# Side-chain changes in a minibinder for regenerating family member 3 alpha

The target was regenerating family member 3 alpha from Rhinopithecus.

Target sequence: MLPPMALPSISWMLLSCLMLLSQVQGEEPQEELPSARIRCPKGSKAYGSHCYALFLSPKSWMDADLACQKRPSGNLVSVLNGAEGSFVSSLVKSISNSYSYVWIGLHDPTQGTELNGDGWEWSSTDVINYFAWERNPSTISNPGHCAGLSRSTGFLKWKDYNCDARLPYVCKFTD

Starting binder sequence: NYKFLAELYEDLYEIALDNYLEFRDYYYEVKREKAKGGGDDKKEIAELKEELKEMKAQYQFFFRQYEKYERLVAAQ

Computed backbone of the complex, before any changes:
């Protein structure tokens, strides 16, 4: 299926071809190293099959997610269950008192157009089956359209927030 | 040789990232228009989402190639 924009579809095709050619002209690109345990870079911590890293240099939600995307399969952290939420909370507890929130990968790109909070999604595209809102943004008359971990809840609950605010953030990626 | 490849993959990464961001903006626009119009084809949204995932994988691949050759340059 072609993308809706003609210019991106031509560029997409050319880049796909270059990606395949890179594999041919490069060295042996096979990095099939079986490992029983995930190895995470210094400054990050392993949990399950992923690596998690806290970054203290504040960024807007969008810039934070782009920074996380530079890592393998990287995005701002998705929190898919309570155990993962507890782990992420423990990771961020050292953050300075000057920040009441830490960015996670939850945002509403429809900006409230989808009723009942149905527009909220993880930037990672993980399915939302776990909810930890401090207060459900669908009950707020003028909610922010991005979400962070709330210090007042021990960084266990989520708060809708202005996407342009500059906050520390957590990346989730693979090794 | 490695420095040239690093610069090439950095350029390819930037192009692929720009394409991804442009398509992502379109994808969000379609989602907003669907919400306003009262239910468009869910199949179309799912197809666009899958294409967006592929574009993300593409720009991440070029970035990893860039990092690889940057390390090889440093090792010389």
């Amino acid at each position: 299926m072609l993308p809706p924009m003609a210019l991106p579809s031509i560029s997409w095709m050319l880049l796909s071809c270059l990606m395949l050619l890179s594999q041919v002209q490069g060295e042996e690109p096979q990095e099939e190293l079986p490992s029983a345990r995930i190895r995470c870079p210094k400054g990050s911590k392993a949990y399950g099959s992923h690596c998690y890293a806290l970054f203290l240099s504040p960024k807007s939600w969008m810039d934070a997610d782009l920074a996380c995307q530079k890592r393998p399969s990287g995005n701002l952290v998705s929190v898919l269950n309570g155990a993962e939420g507890s782990f992420v909370s423990s990771l961020v507890k050292s953050i300075s008192n000057s920040y009441s929130y830490v960015w996670i990968g939850l945002h509403d790109p429809t900006q409230g157009t989808e009723l009942n909070g149905d527009g909220w999604e993880w930037s990672s595209t993980d399915v939302i089956n776990y909810f930890a809102w401090e207060r459900n943004p669908s009950t707020i008359s003028n909610p922010g359209h991005c979400a962070g971990l709330s210090r007042s809840t021990g960084f266990l609950k989520w708060k809708d927030y202005n996407c342009d605010a500059r906050l520390p953030y957590v990346c989730k990626f693979t090794d | 040789n490695y420095k040239f490849l690093a610069e090439l993959y950095e350029d390819l990464y930037e192009i692929a990232l720009d394409n991804y961001l442009e398509f992502r903006d379109y994808y969000y626009e379609v989602k907003r228009e669907k919400a306003k119009g009262g239910g468009d084809d869910k199949k179309e949204i799912a197809e666009l989402k899958e294409e967006l995932k592929e574009m993300k994988a593409q720009y991440q691949f070029f970035f990893r190639q860039y990092e690889k050759y940057e390390r090889l340059v440093a090792a010389q």

All structures and outcomes here were computed, and none was checked by experiment.

## Variant 1: R24->F, K56->R

These changes seemed to hurt predicted binding. In the starting design, the first baseline, the binder's R24 lay against target M62, while its K56 hydrogen-bonded to target N75 and the G74 backbone. The variant had no reliable pose to explain the decline.

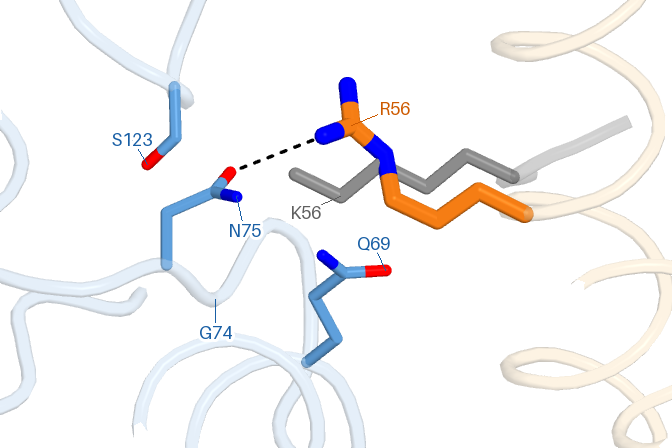
K56->R near target Q69, G74 and N75, with the old side chain gray, the new one orange and target residues blue. In every panel, a dashed line is a polar contact in that particular model; the text counts only contacts that most of the models share.

## Variant 2: I15->K, Y28->E, K56->R, F63->Y

In simulations of the complex, this variant was predicted to bind less favorably than the baseline. The binder's I15 had touched target L15, and its Y28 had met target H107 and P109. Charges may have suited these packing sites poorly, but the modelled placement was uncertain.

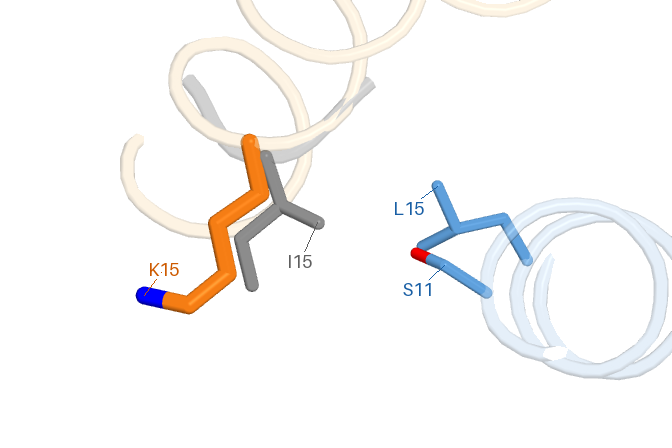
I15->K beside target S11 and L15, overlaid on the earlier design's pose.

## Variant 3: Y27->A, R32->M, A35->V

Predicted affinity went down. The binder's R32 had hydrogen-bonded to the backbone of target P109, which a methionine side chain cannot do, and its A35 had fitted against target T113 and E114. Without a dependable pose, the cause stayed open.

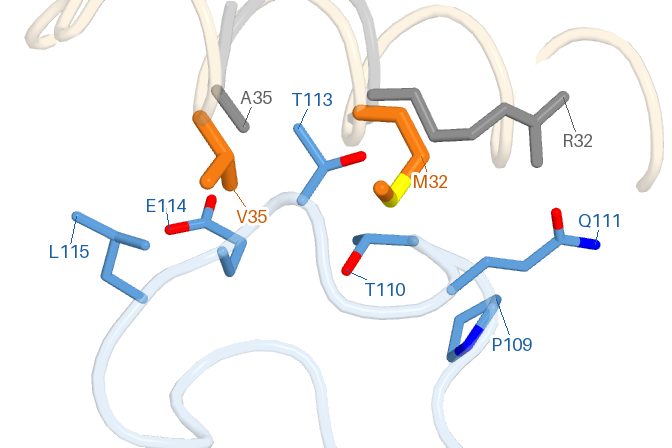
R32->M and A35->V near target P109, T110, T113 and E114, overlaid on the earlier design's pose.

## Variant 4: M55->K, Y59->F

Modelled binding after these changes improved, and the variant became the baseline. On the binder's second helix, K55 gave up methionine's contact with target W12, and F59 still rested on target Q69 without tyrosine's hydrogen bond. Binder Y20 now bonded to Q69 instead. Other contacts were lost, so the gain had no clear explanation.

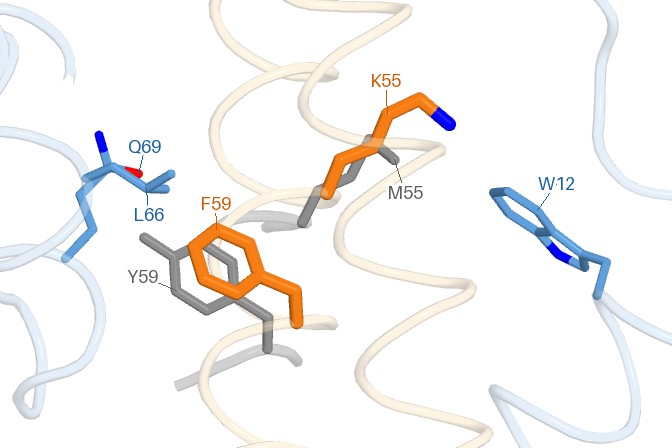
Y59->F and M55->K with target W12, L66 and Q69.

## Variant 5: R24->F, K56->F

This pair seemed to hurt predicted binding badly, and no credible pose emerged. Phenylalanine at binder position 56 could not supply lysine's hydrogen bonds to target G74 and N75, a plausible cost, though not separable from the change at 24.

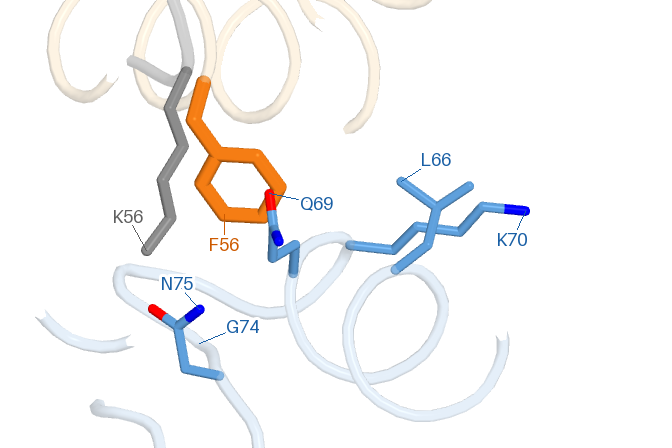
K56->F near target Q69, G74 and N75, overlaid on the earlier design's pose.

## Variant 6: L21->K, K56->R, F63->Y

In simulations, this variant was predicted to bind more favorably than the baseline, and it took the baseline's place. The binder's K21 reached target L66, where leucine had made no lasting contact, and neighboring Y20 joined it. Binder R56 preserved the bonds to target G74 and N75, and binder Y63 stayed against target K70. Since K56->R had also appeared in two unsuccessful variants, the new packing on L66 was perhaps the better explanation.

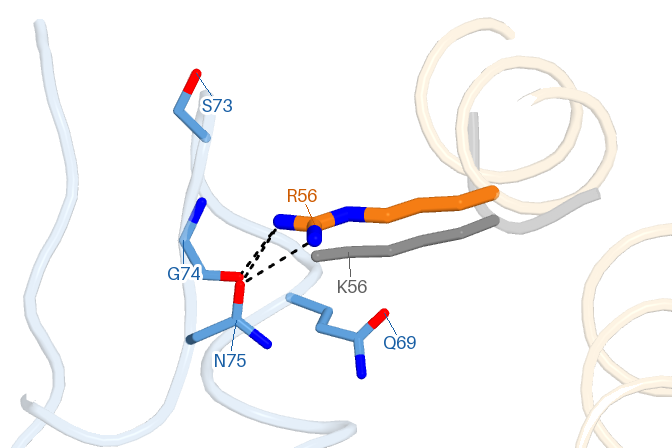
K56->R among target Q69, S73, G74 and N75.

## Variant 7: F23->Q, K55->H

Predicted affinity went up, and both changes were kept. Binder position 23 stayed off the target, but H55 packed and hydrogen-bonded against target W12, which lysine had not engaged. Histidine's flat, polar ring suits both roles. The binder's first helix also recovered contacts with target S11 and L15, suggesting better seating along that target helix.

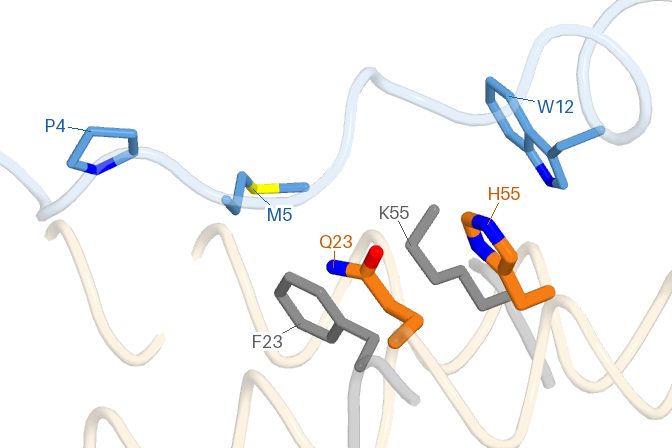
K55->H and F23->Q with target P4, M5 and W12.

## Variant 8: A6->M, L17->A, R24->F, K31->A

Computed binding after these changes improved, giving a new baseline. Where arginine had touched only target M62, the binder's F24 nestled against target W61, M62 and H107, good partners for an aromatic ring. Binder A31 traded a salt bridge with target E121 for packing on target P109, and binder K21 gained a salt bridge with target D63. Binder positions 6 and 17 made little or no contact. R24->F had been in two unsuccessful variants, so any benefit probably depended on the surrounding sequence.

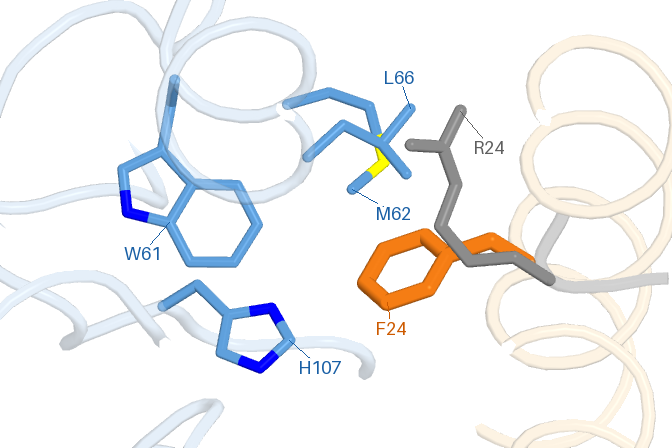
R24->F with target W61, M62, L66 and H107.

## Variant 9: N19->E, K21->L, H55->K, R64->Q

These changes seemed to hurt predicted binding. The pose shifted, and each replaced binder residue forfeited a polar contact: N19 with target S11, K21 with target D63, H55 with target W12, and R64 with the backbone of target K70. Leucine preserved the packing at binder position 21 but had no charge to pair with aspartate.

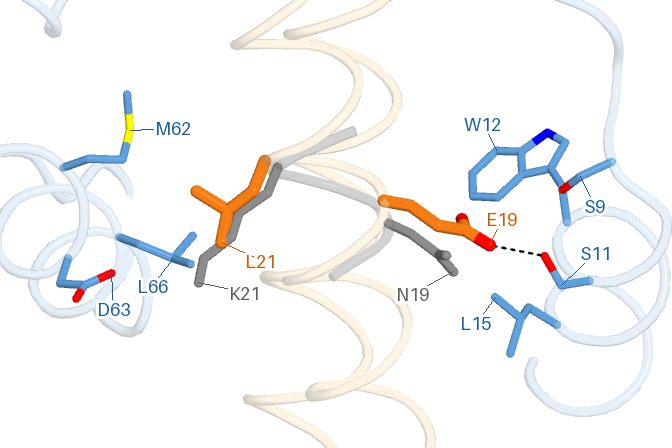
K21->L and N19->E near target S11, W12, M62, D63 and L66.

## Variant 10: K36->A, K43->E

In simulations, this variant was predicted to bind about as favorably as the baseline, which stayed in place. Shortening binder K36 left it only grazing target T113, while binder position 43 remained off the interface with either charge. Neither lysine appeared essential.

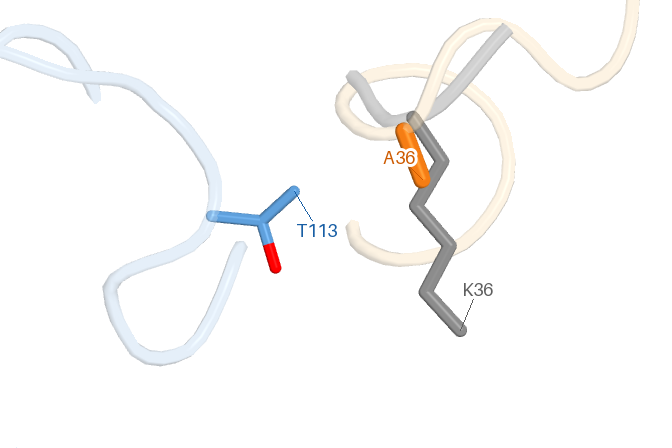
K36->A beside target T113.

## Variant 11: Y26->K, K34->H, H55->K, Q58->E

Predicted affinity stayed about the same, and the baseline was retained. The pose moved, and none of the new side chains held onto the target. Binder Y26 had touched target A6, binder H55 had met target W12, and binder Q58 had engaged target W12, L15, S16 and M19. The contacts did not explain why losing so much cost so little.

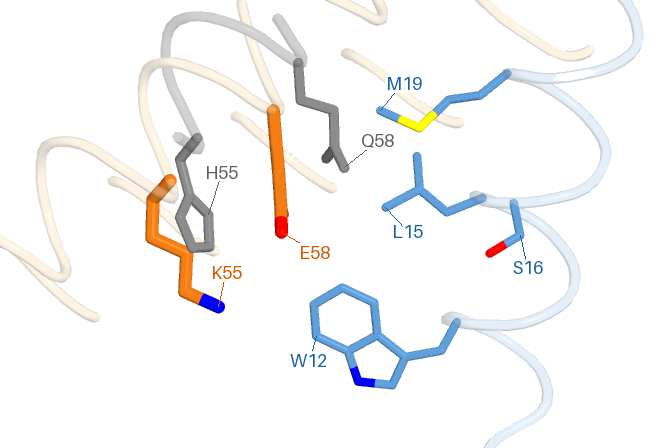
Q58->E and H55->K with target W12, L15, S16 and M19.

## Variant 12: F24->R, A31->K, R56->K, F59->Y

Modelled binding after these four reversions was sharply reduced. The binder's R24 kept target M62 but lost W61 and H107, and its K56 lost the hydrogen bonds to target Q69, G74 and N75. Binder K31 regained its salt bridge to target E121, and binder Y59 bonded to the backbone of target L66. These additions apparently could not offset the losses, which included binder Y20 and K21 leaving target M62.

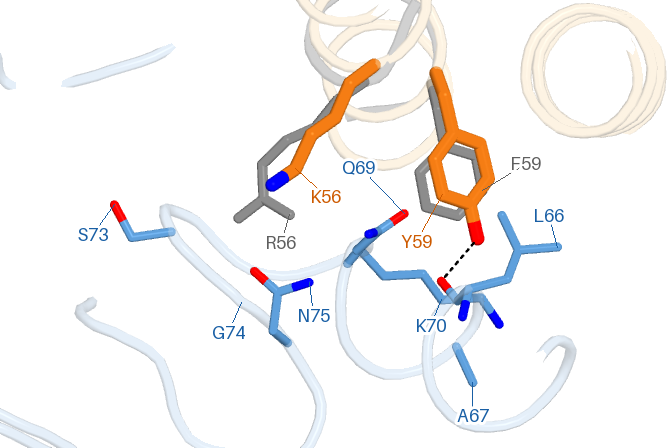
F59->Y and R56->K near target L66, Q69, K70, G74 and N75.

## Variant 13: E29->P, V30->R, A31->K, Q58->L

This set seemed to hurt predicted binding severely. The binder's L58 kept glutamine's packing but could not hydrogen-bond to target S16 or the W12 backbone. Binder K31 paired with target E121, while binder K49 lost that partner. Binder P29 and R30 made no stable target contact, but proline may have disturbed the first helix. Because variant 11 had tolerated losing the bonds at 58, that loss alone was an unconvincing explanation.

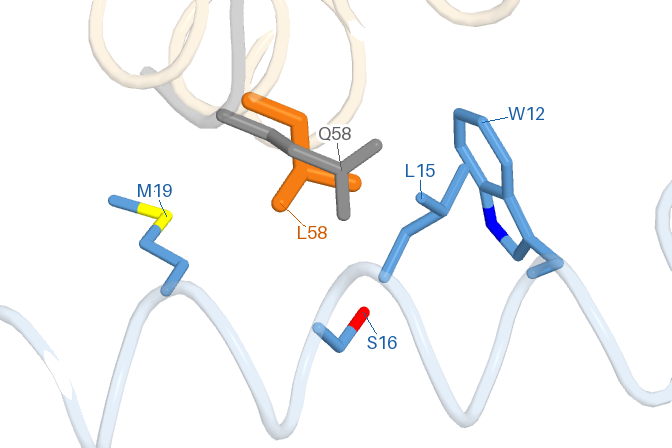
Q58->L against target W12, L15, S16 and M19.

## Variant 14: Y20->Q, H55->K, Y63->F

In simulations, this variant was predicted to bind less favorably than the baseline. The binder's Q20 still met target L66 and bonded to target Q69, but lacked tyrosine's contact with target M62. Binder K55 again let go of target W12, while binder F63 stayed on target K70. Thinner coverage of M62 and W12 may have contributed.

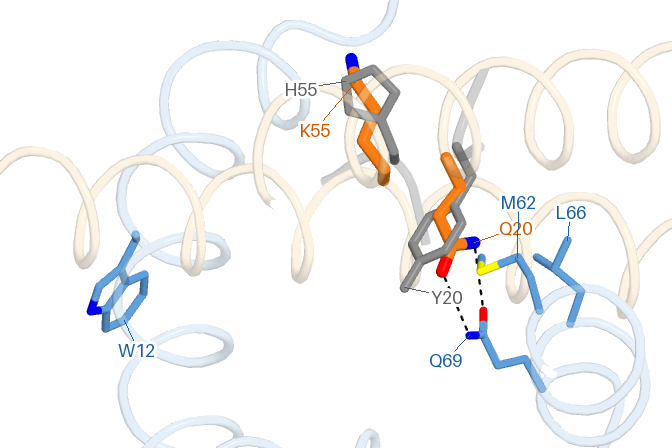
Y20->Q and H55->K with target W12, M62, L66 and Q69.

## Variant 15: N19->Y, Y27->F, H55->F, F62->L

Predicted affinity went down steeply, and the binder could not be placed with confidence. Binder N19, Y27 and H55 had hydrogen-bonded to target S11, E121 and W12, respectively, and binder F62 had covered target L15, L18 and M19. Losing polar groups, crowding at binder position 19 or shrinking 62 could each have mattered.

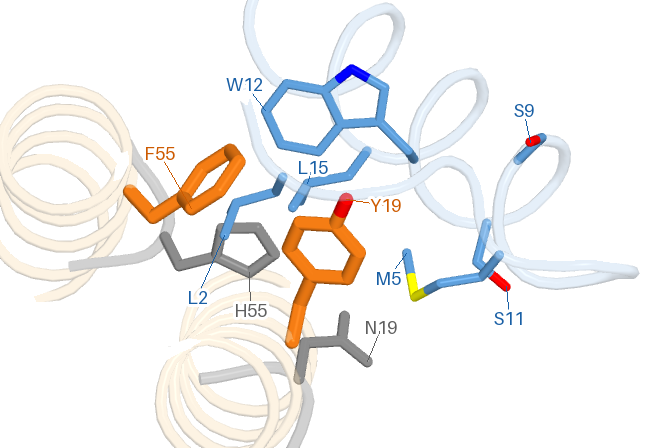
N19->Y and H55->F near target S9, S11, W12 and L15.

## Variant 16: F61->K, Y63->A

Computed binding after these changes was reduced. The binder's K61 abandoned phenylalanine's packing on target M19, and its A63 scarcely reached target K70. Hydrogen bonds from binder N19 and Q58 also disappeared, suggesting that the rings had helped steady the wider interface.

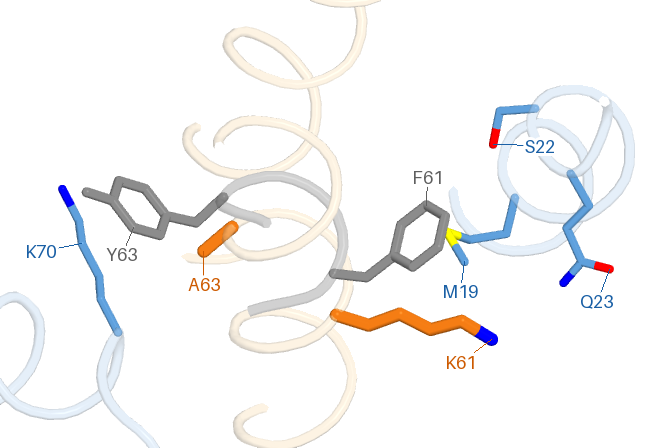
F61->K and Y63->A with target M19, S22, Q23 and K70.

## The resulting design

Variant 8 was the best overall, with a confidently modelled interface and predicted binding far better than the start.

Final binder sequence: NYKFLMELYEDLYEIAADNYKEQFDYYYEVAREKAKGGGDDKKEIAELKEELKEHRAQFQFFYRQYEKYERLVAAQ

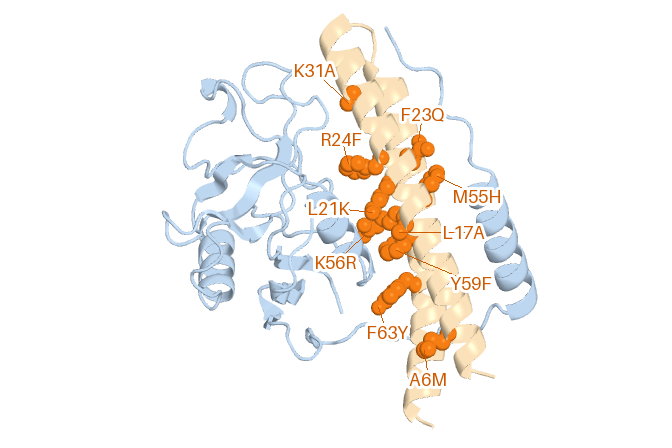
The final complex, with the target pale blue, the binder pale orange and side chains that differ from the start as orange spheres.

## What the predictions favored

Changes always came in groups, so these preferences were inferred. Around target W61, M62, L66 and H107, the predictions favored aromatic binder residues Y20, F24 and Y28, with K21 both packing and pairing with target D63. Beside target Q69 to N75, they favored a long hydrogen-bond donor at binder position 56 and rings at 59 and 63. Near target P109, they favored a small residue at binder position 31: both returns to lysine accompanied large declines.

Along the target helix from S11 to M19, the best design used nonpolar binder residues L12, I15, F61 and F62 for packing, and N19, H55 and Q58 for hydrogen bonds, although one shifted pose did as well without several of these contacts.

The predictions argued against combinations that stripped rings from the interface, removed several polar contacts at once or put proline inside a helix, even when they added a salt bridge.